# Substitutions in an antibody Fv against a Rhodococcus alcohol dehydrogenase domain protein

The target is the iron-type alcohol dehydrogenase/glycerol dehydrogenase GldA domain-containing protein of Rhodococcus sp. 1168, possibly just one domain of it: MKLGPGAVEGLGDVLTDLALERPLLVTDSFMVGNGSADRLVAIIKAAGKSVAVFSKTVPDPTTDSLQAGIDAVKEHQADSVIGFGGGSPMDTAKALAAIPFS

The starting Fv: VH: EVQLVESGGGLVKPGGSLKLSCAASGFTFSNFWMSWVRQTPEKRLEWVAMISNDGDATYYPDSVKGRFTISRDNAKNTLYLQMSSLRSEDTAMYYCARFMLMLGFDYWGQGTLVTVSS VL: DIQMTQSPASQSASLGESVTITCLASQTISIHLAWYQQKPGKSPQLLIYAGSFLEDGVPSRFSGSGSGTKFSFKISSLQAEDFVSYYCQQFYTRPMTFGGGTKLEIK

Predicted starting complex, target first:
Amino acid sequence: MKLGPGAVEGLGDVLTDLALERPLLVTDSFMVGNGSADRLVAIIKAAGKSVAVFSKTVPDPTTDSLQAGIDAVKEHQADSVIGFGGGSPMDTAKALAAIPFS
Amino acid sequence: EVQLVESGGGLVKPGGSLKLSCAASGFTFSNFWMSWVRQTPEKRLEWVAMISNDGDATYYPDSVKGRFTISRDNAKNTLYLQMSSLRSEDTAMYYCARFMLMLGFDYWGQGTLVTVSS
Amino acid sequence: DIQMTQSPASQSASLGESVTITCLASQTISIHLAWYQQKPGKSPQLLIYAGSFLEDGVPSRFSGSGSGTKFSFKISSLQAEDFVSYYCQQFYTRPMTFGGGTKLEIK
């Protein structure tokens, strides 16, 4: 799942409609630092979901950076990935995209 | 350690019904999507059902849709497969499998044999 | 539906040799491909996920590569316990589909 600008308000309903309970939020240090990631986490938690954050994204994901994303998926026992922010988080989220959403 | 133990297989005539169970232990069962995968006598592997963490969403391939129902009881750590209108082509070893995002089916049970024969 | 074409269906090899098994997807599956080992009388076990990552506890003589439509699985320095069956599987989209399998036999 990818989250573009301005789509945050409906996220709890989307997760519920797709039967997703354990999203991993894939973002960058800019969105963490400016509080946008925290706001999105709050929306997800208010919908009754268990969320974790992965913010170690880089431009042009590598094997090592993709491994770190997969490790975060495993640690959280994530059932979904939400990309939020610039190109690096979106590229990472695309690589991590899950079969249950197709 | 993760364990998945299937039961309920047996011999059934065409048109009959059978309910399979899978007892899960060694992990937080309610955190995972679960699946049934079968292996035919010809050794082909076929996915047959998938269920979300709390059971709100279920998915089936066309070959079993309308005949099979996957369900779960998270209080009992148990996955089920209700099979009806069974056909000879449903003869297979049925495996319970845990789905992990990016990994696929990372743990499988030992399987339970279903034979559909006159 | 995505068809997975696995080749070869069977392969003979000697201890210490290397073998390569291929899976071809009928349309792109990105990196969402797993490789399983199945010993006789046992269930499949995950070896490689996301095309190239080794599951914990899997010996380093196993490797995977590829993305998109063509994927390769290699066993270097074959051991006696490696002469069993192998399957690829895509988990990019439903229905999830498996390759036809490869039975590896000792020469």

The site combines a largely hydrophobic helical surface (Ile70, Val73, Leu96, Ile99) with polar loops carrying Glu21, Arg22, Gln77 and Asp79. H: and L: mark the binder's heavy and light chains, and unprefixed residues belong to the target. Numbering is sequential along each chain.

All structures and binding effects here are computed, not measured. Each round modifies the reference, the best design so far.

## Round 1: H:W33L, L:A50W

After H:W33L and L:A50W, predicted affinity is far lower. H:Trp33 rests against Pro100 in the reference, while L:Ala50 only grazes Ile70. The variant has no reliable pose, so lost aromatic surface and crowding near Ile70 are both only possible causes.

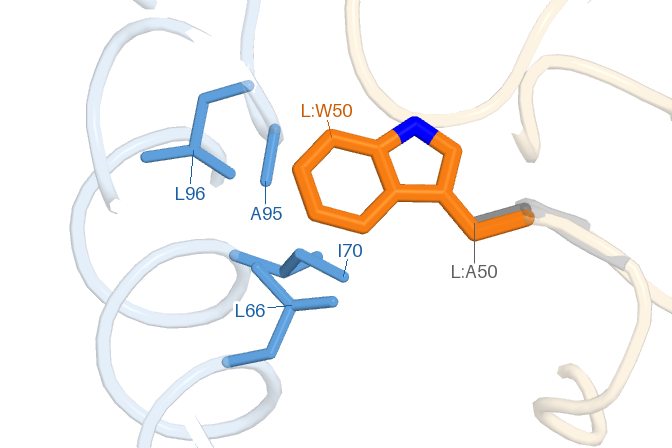
L:A50W overlaid on the reference pose near Leu66, Ile70 and Leu96, with the old side chain gray, the new one orange and target residues blue. Throughout, dashed lines are the polar contacts of just the one model drawn; the discussion ignores those that don't recur across predictions.

## Round 2: H:D56Y, H:F99V, L:I31M, L:R94Q

Modelled binding with these substitutions is far worse than the reference's, and the placement is uncertain. Removing H:Asp56 should ease repulsion from Glu21, and L:Ile31 is marginal. However, H:Phe99 covers Ile99 and Pro100, and L:Arg94 hydrogen-bonds to their backbone. Shortening both may loosen that patch.

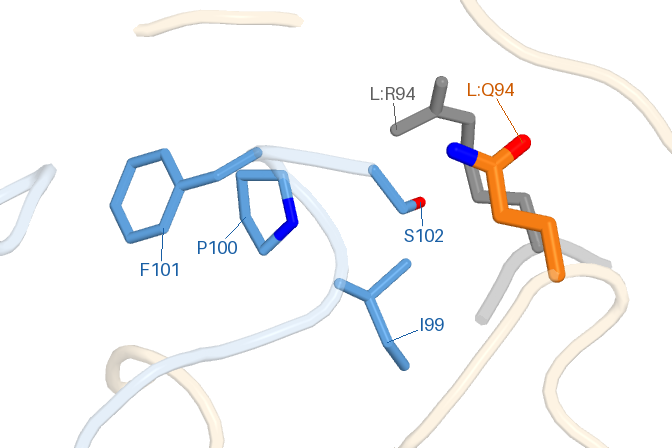
L:R94Q beside Ile99, Pro100 and Phe101.

## Round 3: H:F32Y, H:D56E, H:A57L, L:R94H

Edited this way, the binder is expected to bind less strongly. H:Tyr32 adds a hydrogen bond to Gln77, H:Glu56 stays clear of Glu21, and H:Leu57 reaches Leu18 and Ala19. L:His94 meets Phe101 and bonds backbone to backbone with Pro100, but the arginine's bond to Ile99 goes, as does L:Phe53's contact with Leu66. This mix does not clearly explain the decline.

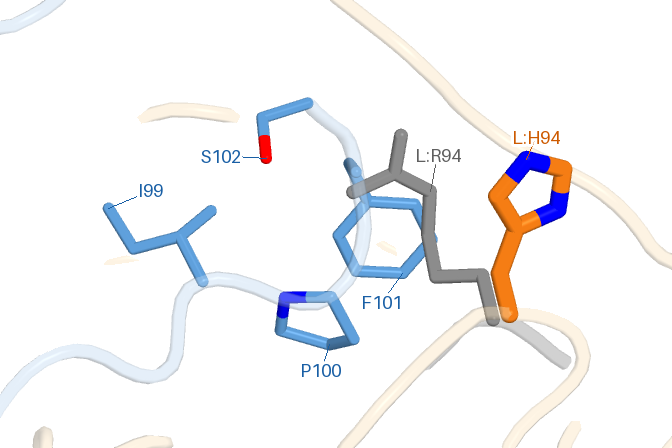
L:R94H beside Ile99, Pro100 and Phe101.

## Round 4: H:F32A, H:Y59F, H:L101A, L:Y92R

This variant is predicted to be far looser than the reference. H:Leu101 nestles among Val73, Ala78, Asp79, Ser80 and Ala98, a space alanine probably cannot fill, and H:Phe32 lies against Gln77. H:Tyr59 and L:Tyr92 make little or no contact. With no dependable pose, the cause stays open.

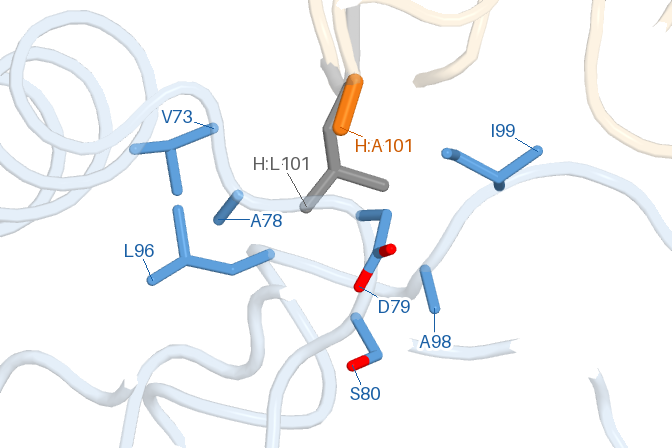
H:L101A among Val73, Ala78, Asp79, Ser80 and Ala98.

## Round 5: H:A57Y, H:F99L, H:L103F, L:F91V

In the model, this variant binds far less tightly and lacks a trustworthy pose. H:Phe99 and L:Phe91 both contact Ile99 in the reference, and both lose their rings. Meanwhile, bulk is added at H:Leu103, against Lys74, and H:Ala57, near Ala19. Keeping side chains hydrophobic evidently does not guarantee a fit.

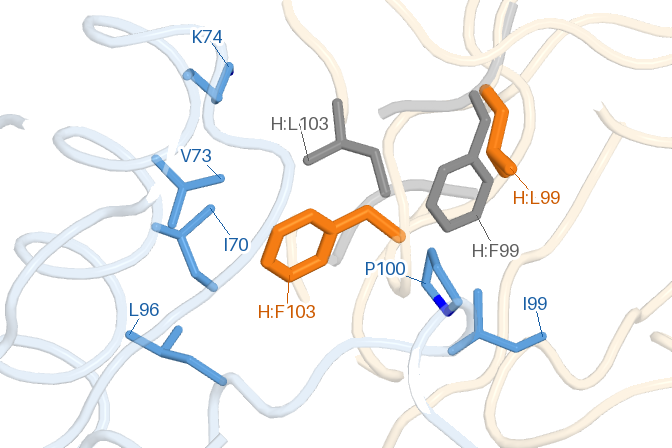
H:L103F and H:F99L overlaid on the reference pose near Lys74, Ile99 and Pro100.

## Round 6: H:Y59Q, H:L101M, H:L103P, L:R94E

I'd call this set a heavy loser for predicted binding. No convincing complex emerges. Methionine changes the shape offered to the pocket around Val73, proline may distort CDR-H3 beside Lys74, and glutamate's side chain cannot donate hydrogen bonds as L:Arg94's does. H:Tyr59 has no steady contact to lose.

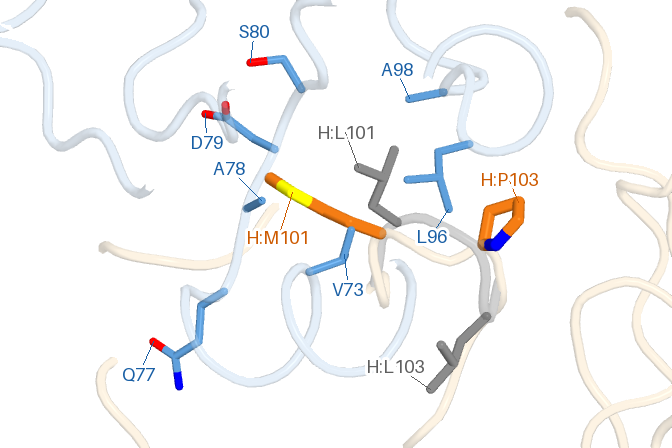
H:L101M and H:L103P overlaid on the reference pose near Val73, Ala78 and Asp79.

## Round 7: H:F32L, H:N53Y, H:D56W, L:Y49N

After these substitutions, computed affinity is much lower and the pose is unresolved. In the reference, H:Asn53 hydrogen-bonds to Asp79, H:Phe32 contacts Gln77 and L:Tyr49 covers Ile70. The large rings introduced near Glu21 may crowd that loop, and asparagine is a poor partner for an isoleucine.

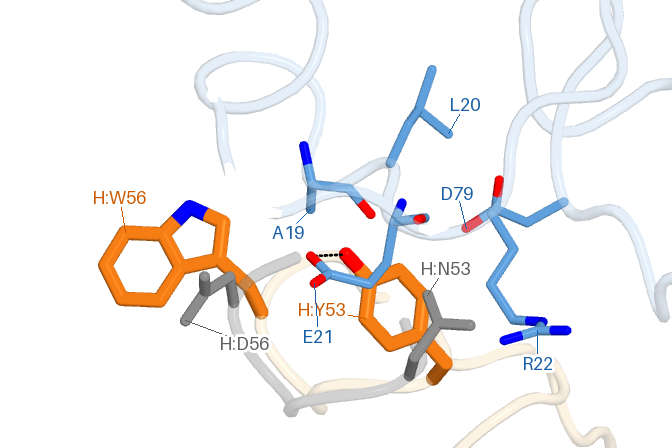
H:N53Y and H:D56W near Glu21, Arg22 and Asp79.

## Round 8: H:L101F, L:F91L

Predicted binding after H:L101F and L:F91L is far worse than the reference's. The composition is unchanged, yet the binder has no secure placement. A rigid ring may not suit H:Leu101's pocket, or leucine may not replace L:Phe91 against Ile99.

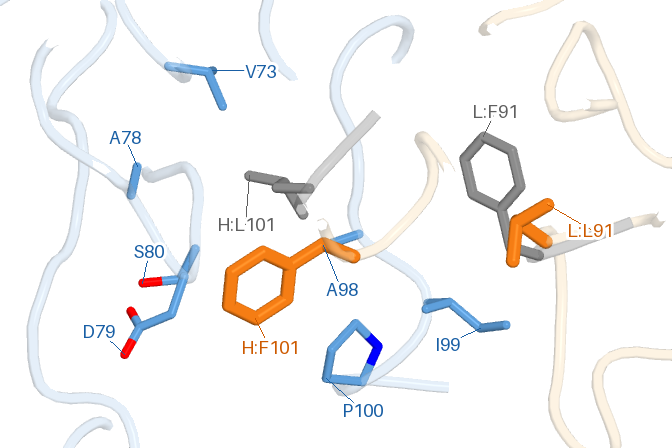
H:L101F and L:F91L overlaid on the reference pose near Val73, Ala98 and Ile99.

## Round 9: H:T28A, H:N53D, H:L101A, L:T93S

With these changes, the binder is expected to bind much less strongly. The threonines only brush Gln77 and Ile99, so suspicion falls elsewhere. Alanine again strips back H:Leu101, and H:Asp53 would bring negative charge between Glu21 and Asp79. The pose is too uncertain to confirm either effect.

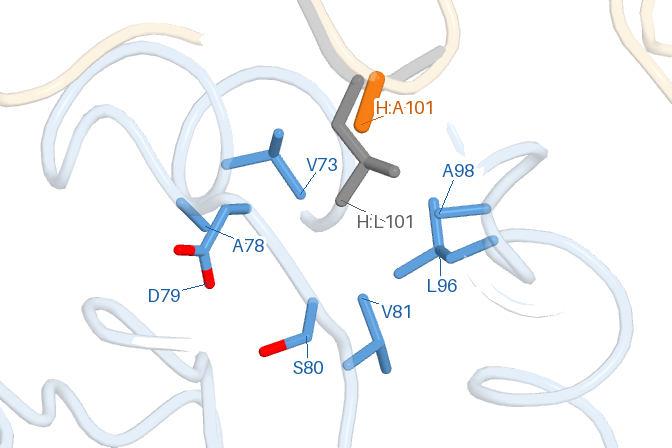
H:L101A overlaid on the reference pose near Val73, Ala78 and Ser80.

## Round 10: H:S52E, L:Y92R

This pair is modelled as far looser than the reference, with no credible pose. H:Ser52 and L:Tyr92 only skim Ala19 and Ile99, so lost contacts explain little. Extra acid near Glu21, or charge beside Ile99, may be unwelcome.

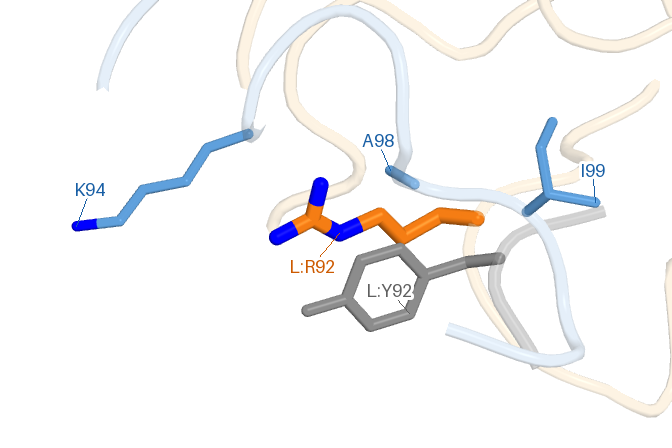
L:Y92R near Lys94, Ala98 and Ile99.

## Round 11: H:N53M, L:T93L

This variant is predicted to bind about as tightly as the reference, and is not carried forward. H:Met53 gives up the hydrogen bond to Asp79 but lies along Glu21, Arg22 and Asp79, while L:Leu93 remains peripheral.

Elsewhere, H:Trp33 gains Ile99 and L:Arg94 settles against Pro100 and Phe101. L:Phe91 loses Ile99, and L:His32 loses its bond to Ala97. The trades appear to cancel, suggesting that the Asp79 bond is replaceable.

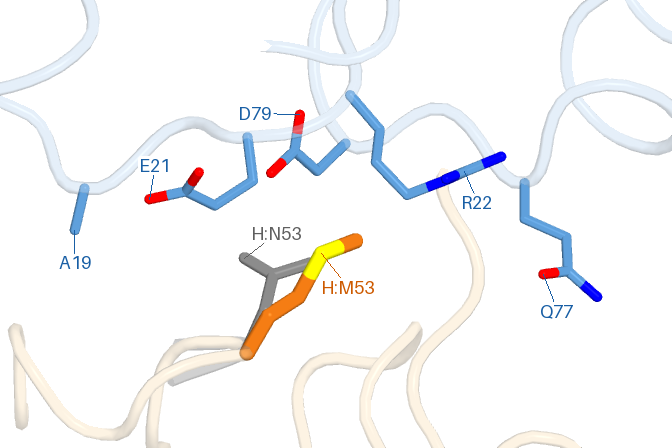
H:N53M beside Glu21, Arg22 and Asp79.

## Round 12: H:M102V, L:I31L

I'd call this pair a winner for predicted binding, and it becomes the reference. H:Val102 keeps methionine's contacts with Ile70 and Leu96 and adds Val73. A compact, branched side chain plausibly fits this helical surface more snugly, with less flexibility to lose. L:Leu31 merely grazes Leu66.

Elsewhere, L:Arg94 gains packing against Pro100, H:Asp56 is no longer close to Glu21, and L:Phe53 loses Leu66. Neither substitution is tested alone, so the credit stays with the pair.

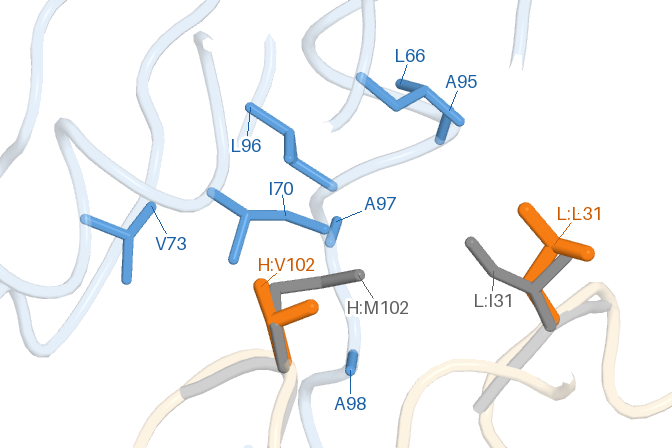
H:M102V and L:I31L near Leu66, Ile70, Val73 and Leu96.

## Round 13: L:L31I, L:Y49W

After L:L31I and L:Y49W, predicted affinity is far lower and the pose is unreliable. The first restores a residue that the starting design accommodates near Leu66. That makes tryptophan the likelier cause, perhaps because it is too broad for L:Tyr49's place against Ile70.

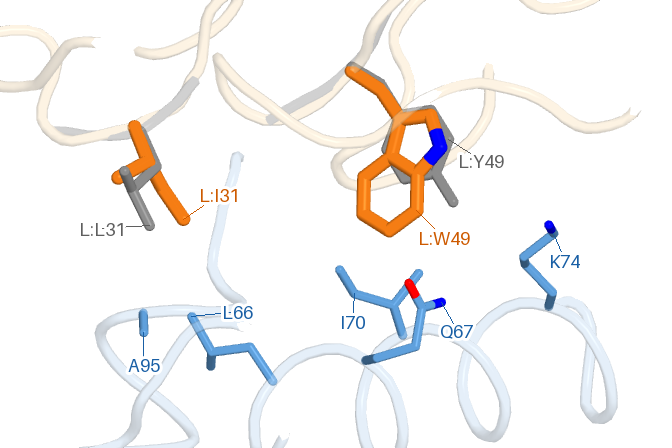
L:Y49W and L:L31I overlaid on the reference pose near Leu66, Ile70 and Lys74.

## Round 14: H:D56F, L:D56G

Computed binding after these substitutions is on par with the reference, which stays. H:Asp56 only brushes Ala19, L:Asp56 only brushes Lys74, and neither replacement makes a steady contact. Removing these peripheral acids seems to offer little in itself.

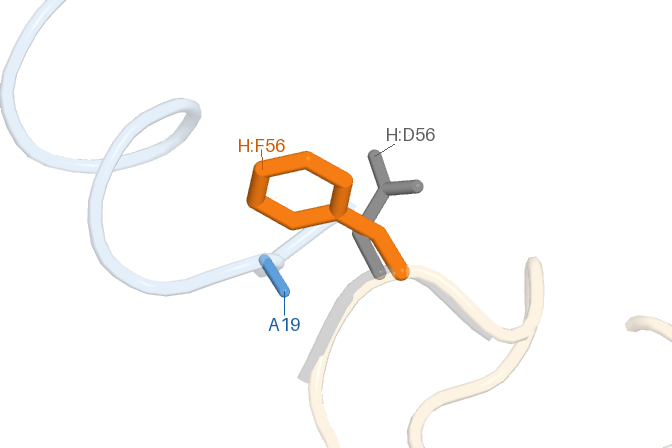
H:D56F near Ala19.

## Round 15: H:S52R, H:L101I, L:S52Y, L:F91M

Edited this way, the binder is expected to bind far less strongly, and its position is in doubt. Isoleucine moves H:Leu101's branch toward the backbone, which may spoil the pocket fit. Methionine removes the L:Phe91 ring, now against Ala98. Both serines, with little or no contact, give way to bulky residues that could also interfere.

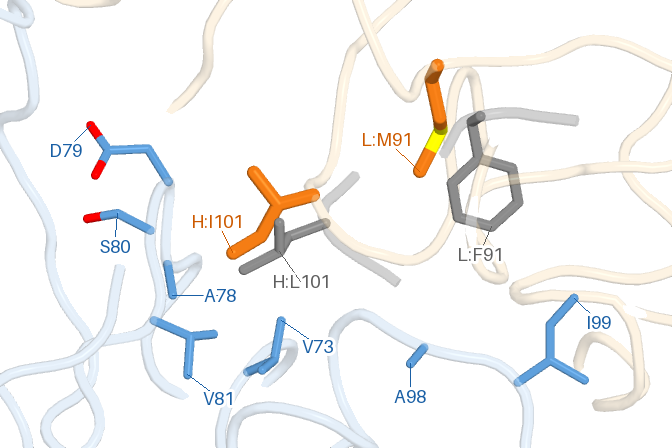
H:L101I and L:F91M near Val73, Ser80, Ala98 and Ile99.

## Round 16: H:D54K, H:D56R, H:F99Y, L:H32A

This variant is predicted to be tighter and becomes the reference. H:Asp54 faces Glu21 with like charge beforehand, whereas H:Lys54 and H:Arg56 both form salt bridges to it. Turning repulsion into attraction is a plausible source of the gain, even with H:Arg56 close to Lys49, though no variant isolates it.

H:Tyr99 loses phenylalanine's contact with Pro100. L:Ala32 rests against Ile99, giving up histidine's packing and backbone hydrogen bonds at Ala97 and Ala98. L:Arg94's bond to Pro100 and H:Asn31's packing against Gln77 also go.

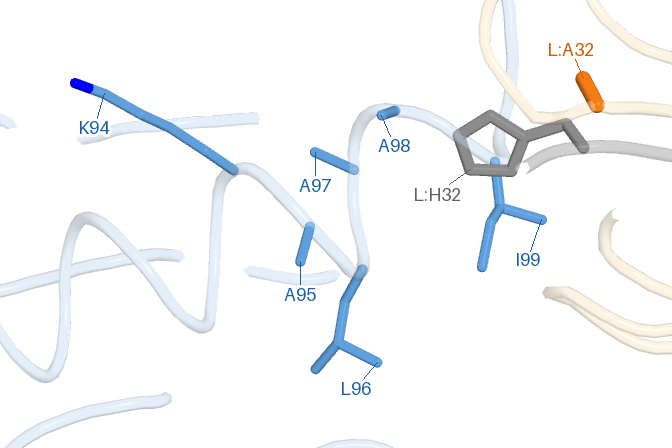
L:H32A near Ala97, Ala98 and Ile99.

## Round 17: L:Y49Q, L:R94L

This variant is modelled to bind less tightly than the reference. L:Gln49 only skims Ile70 and Lys74, where tyrosine sits firmly against Ile70. L:Leu94 reaches Pro100, whereas arginine just grazes Ser102, and H:Asn31 regains packing against Gln77. Losing aromatic cover on Ile70 probably outweighs those additions.

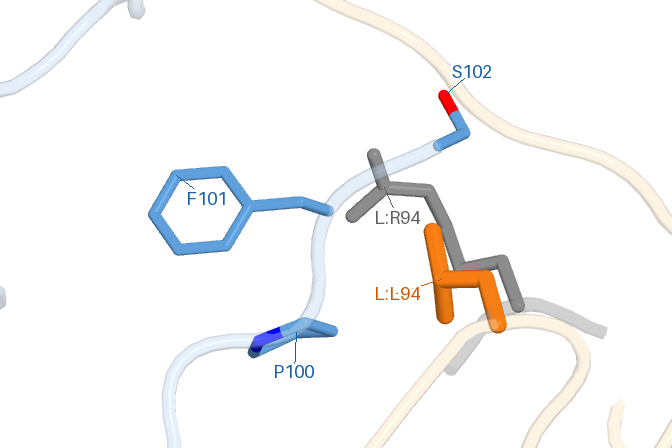
L:R94L near Pro100, Phe101 and Ser102.

## The final design

The best design comes from round 16 and carries H:D54K, H:D56R, H:F99Y, H:M102V, L:I31L and L:H32A. Its predicted binding is far better than the starting design's, and its interface is modelled with confidence.

Final sequence: VH: EVQLVESGGGLVKPGGSLKLSCAASGFTFSNFWMSWVRQTPEKRLEWVAMISNKGRATYYPDSVKGRFTISRDNAKNTLYLQMSSLRSEDTAMYYCARYMLVLGFDYWGQGTLVTVSS VL: DIQMTQSPASQSASLGESVTITCLASQTISLALAWYQQKPGKSPQLLIYAGSFLEDGVPSRFSGSGSGTKFSFKISSLQAEDFVSYYCQQFYTRPMTFGGGTKLEIK

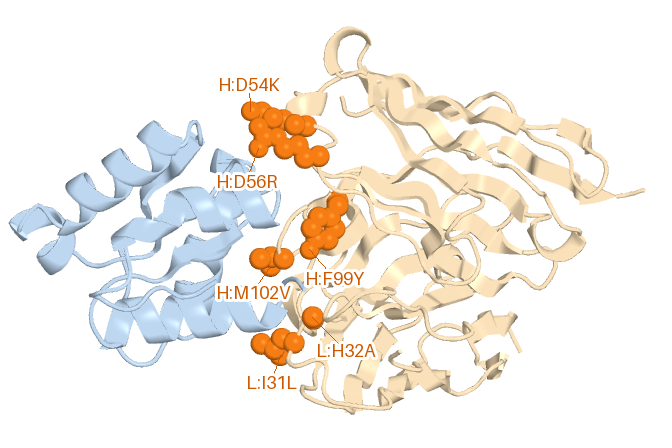
The final complex, with the target pale blue, the binder pale orange and side chains that differ from the start as orange spheres.

## What this target wants

The predictions favor a closely fitted aliphatic CDR-H3. H:Leu101 sits among Val73, Ala78, Asp79, Ser80 and Pro100, and H:Val102 meets Ile70, Val73 and Ile99. H:Met100 and H:Leu103 flank Lys74. On the light chain, the favored arrangement puts aromatics against Ile70 (L:Tyr49, L:Phe53) and small residues against Ile99 (L:Ala32, L:Ala50).

At the polar edge, the predictions favor positive charge toward Glu21, from H:Lys54 and H:Arg56. H:Asn31 supplies hydrogen bonds to Arg22 and Gln77, H:Phe32 leans on Gln77, and either asparagine or methionine appears workable at H:53.

They argue against adding acids near Glu21 and Asp79, placing tryptophan beside Ile70, or replacing H:Leu101, L:Tyr49, L:Phe91 or L:Arg94. Every variant altering one of those residues has weaker predicted binding, but always alongside other substitutions, so each warning remains an inference.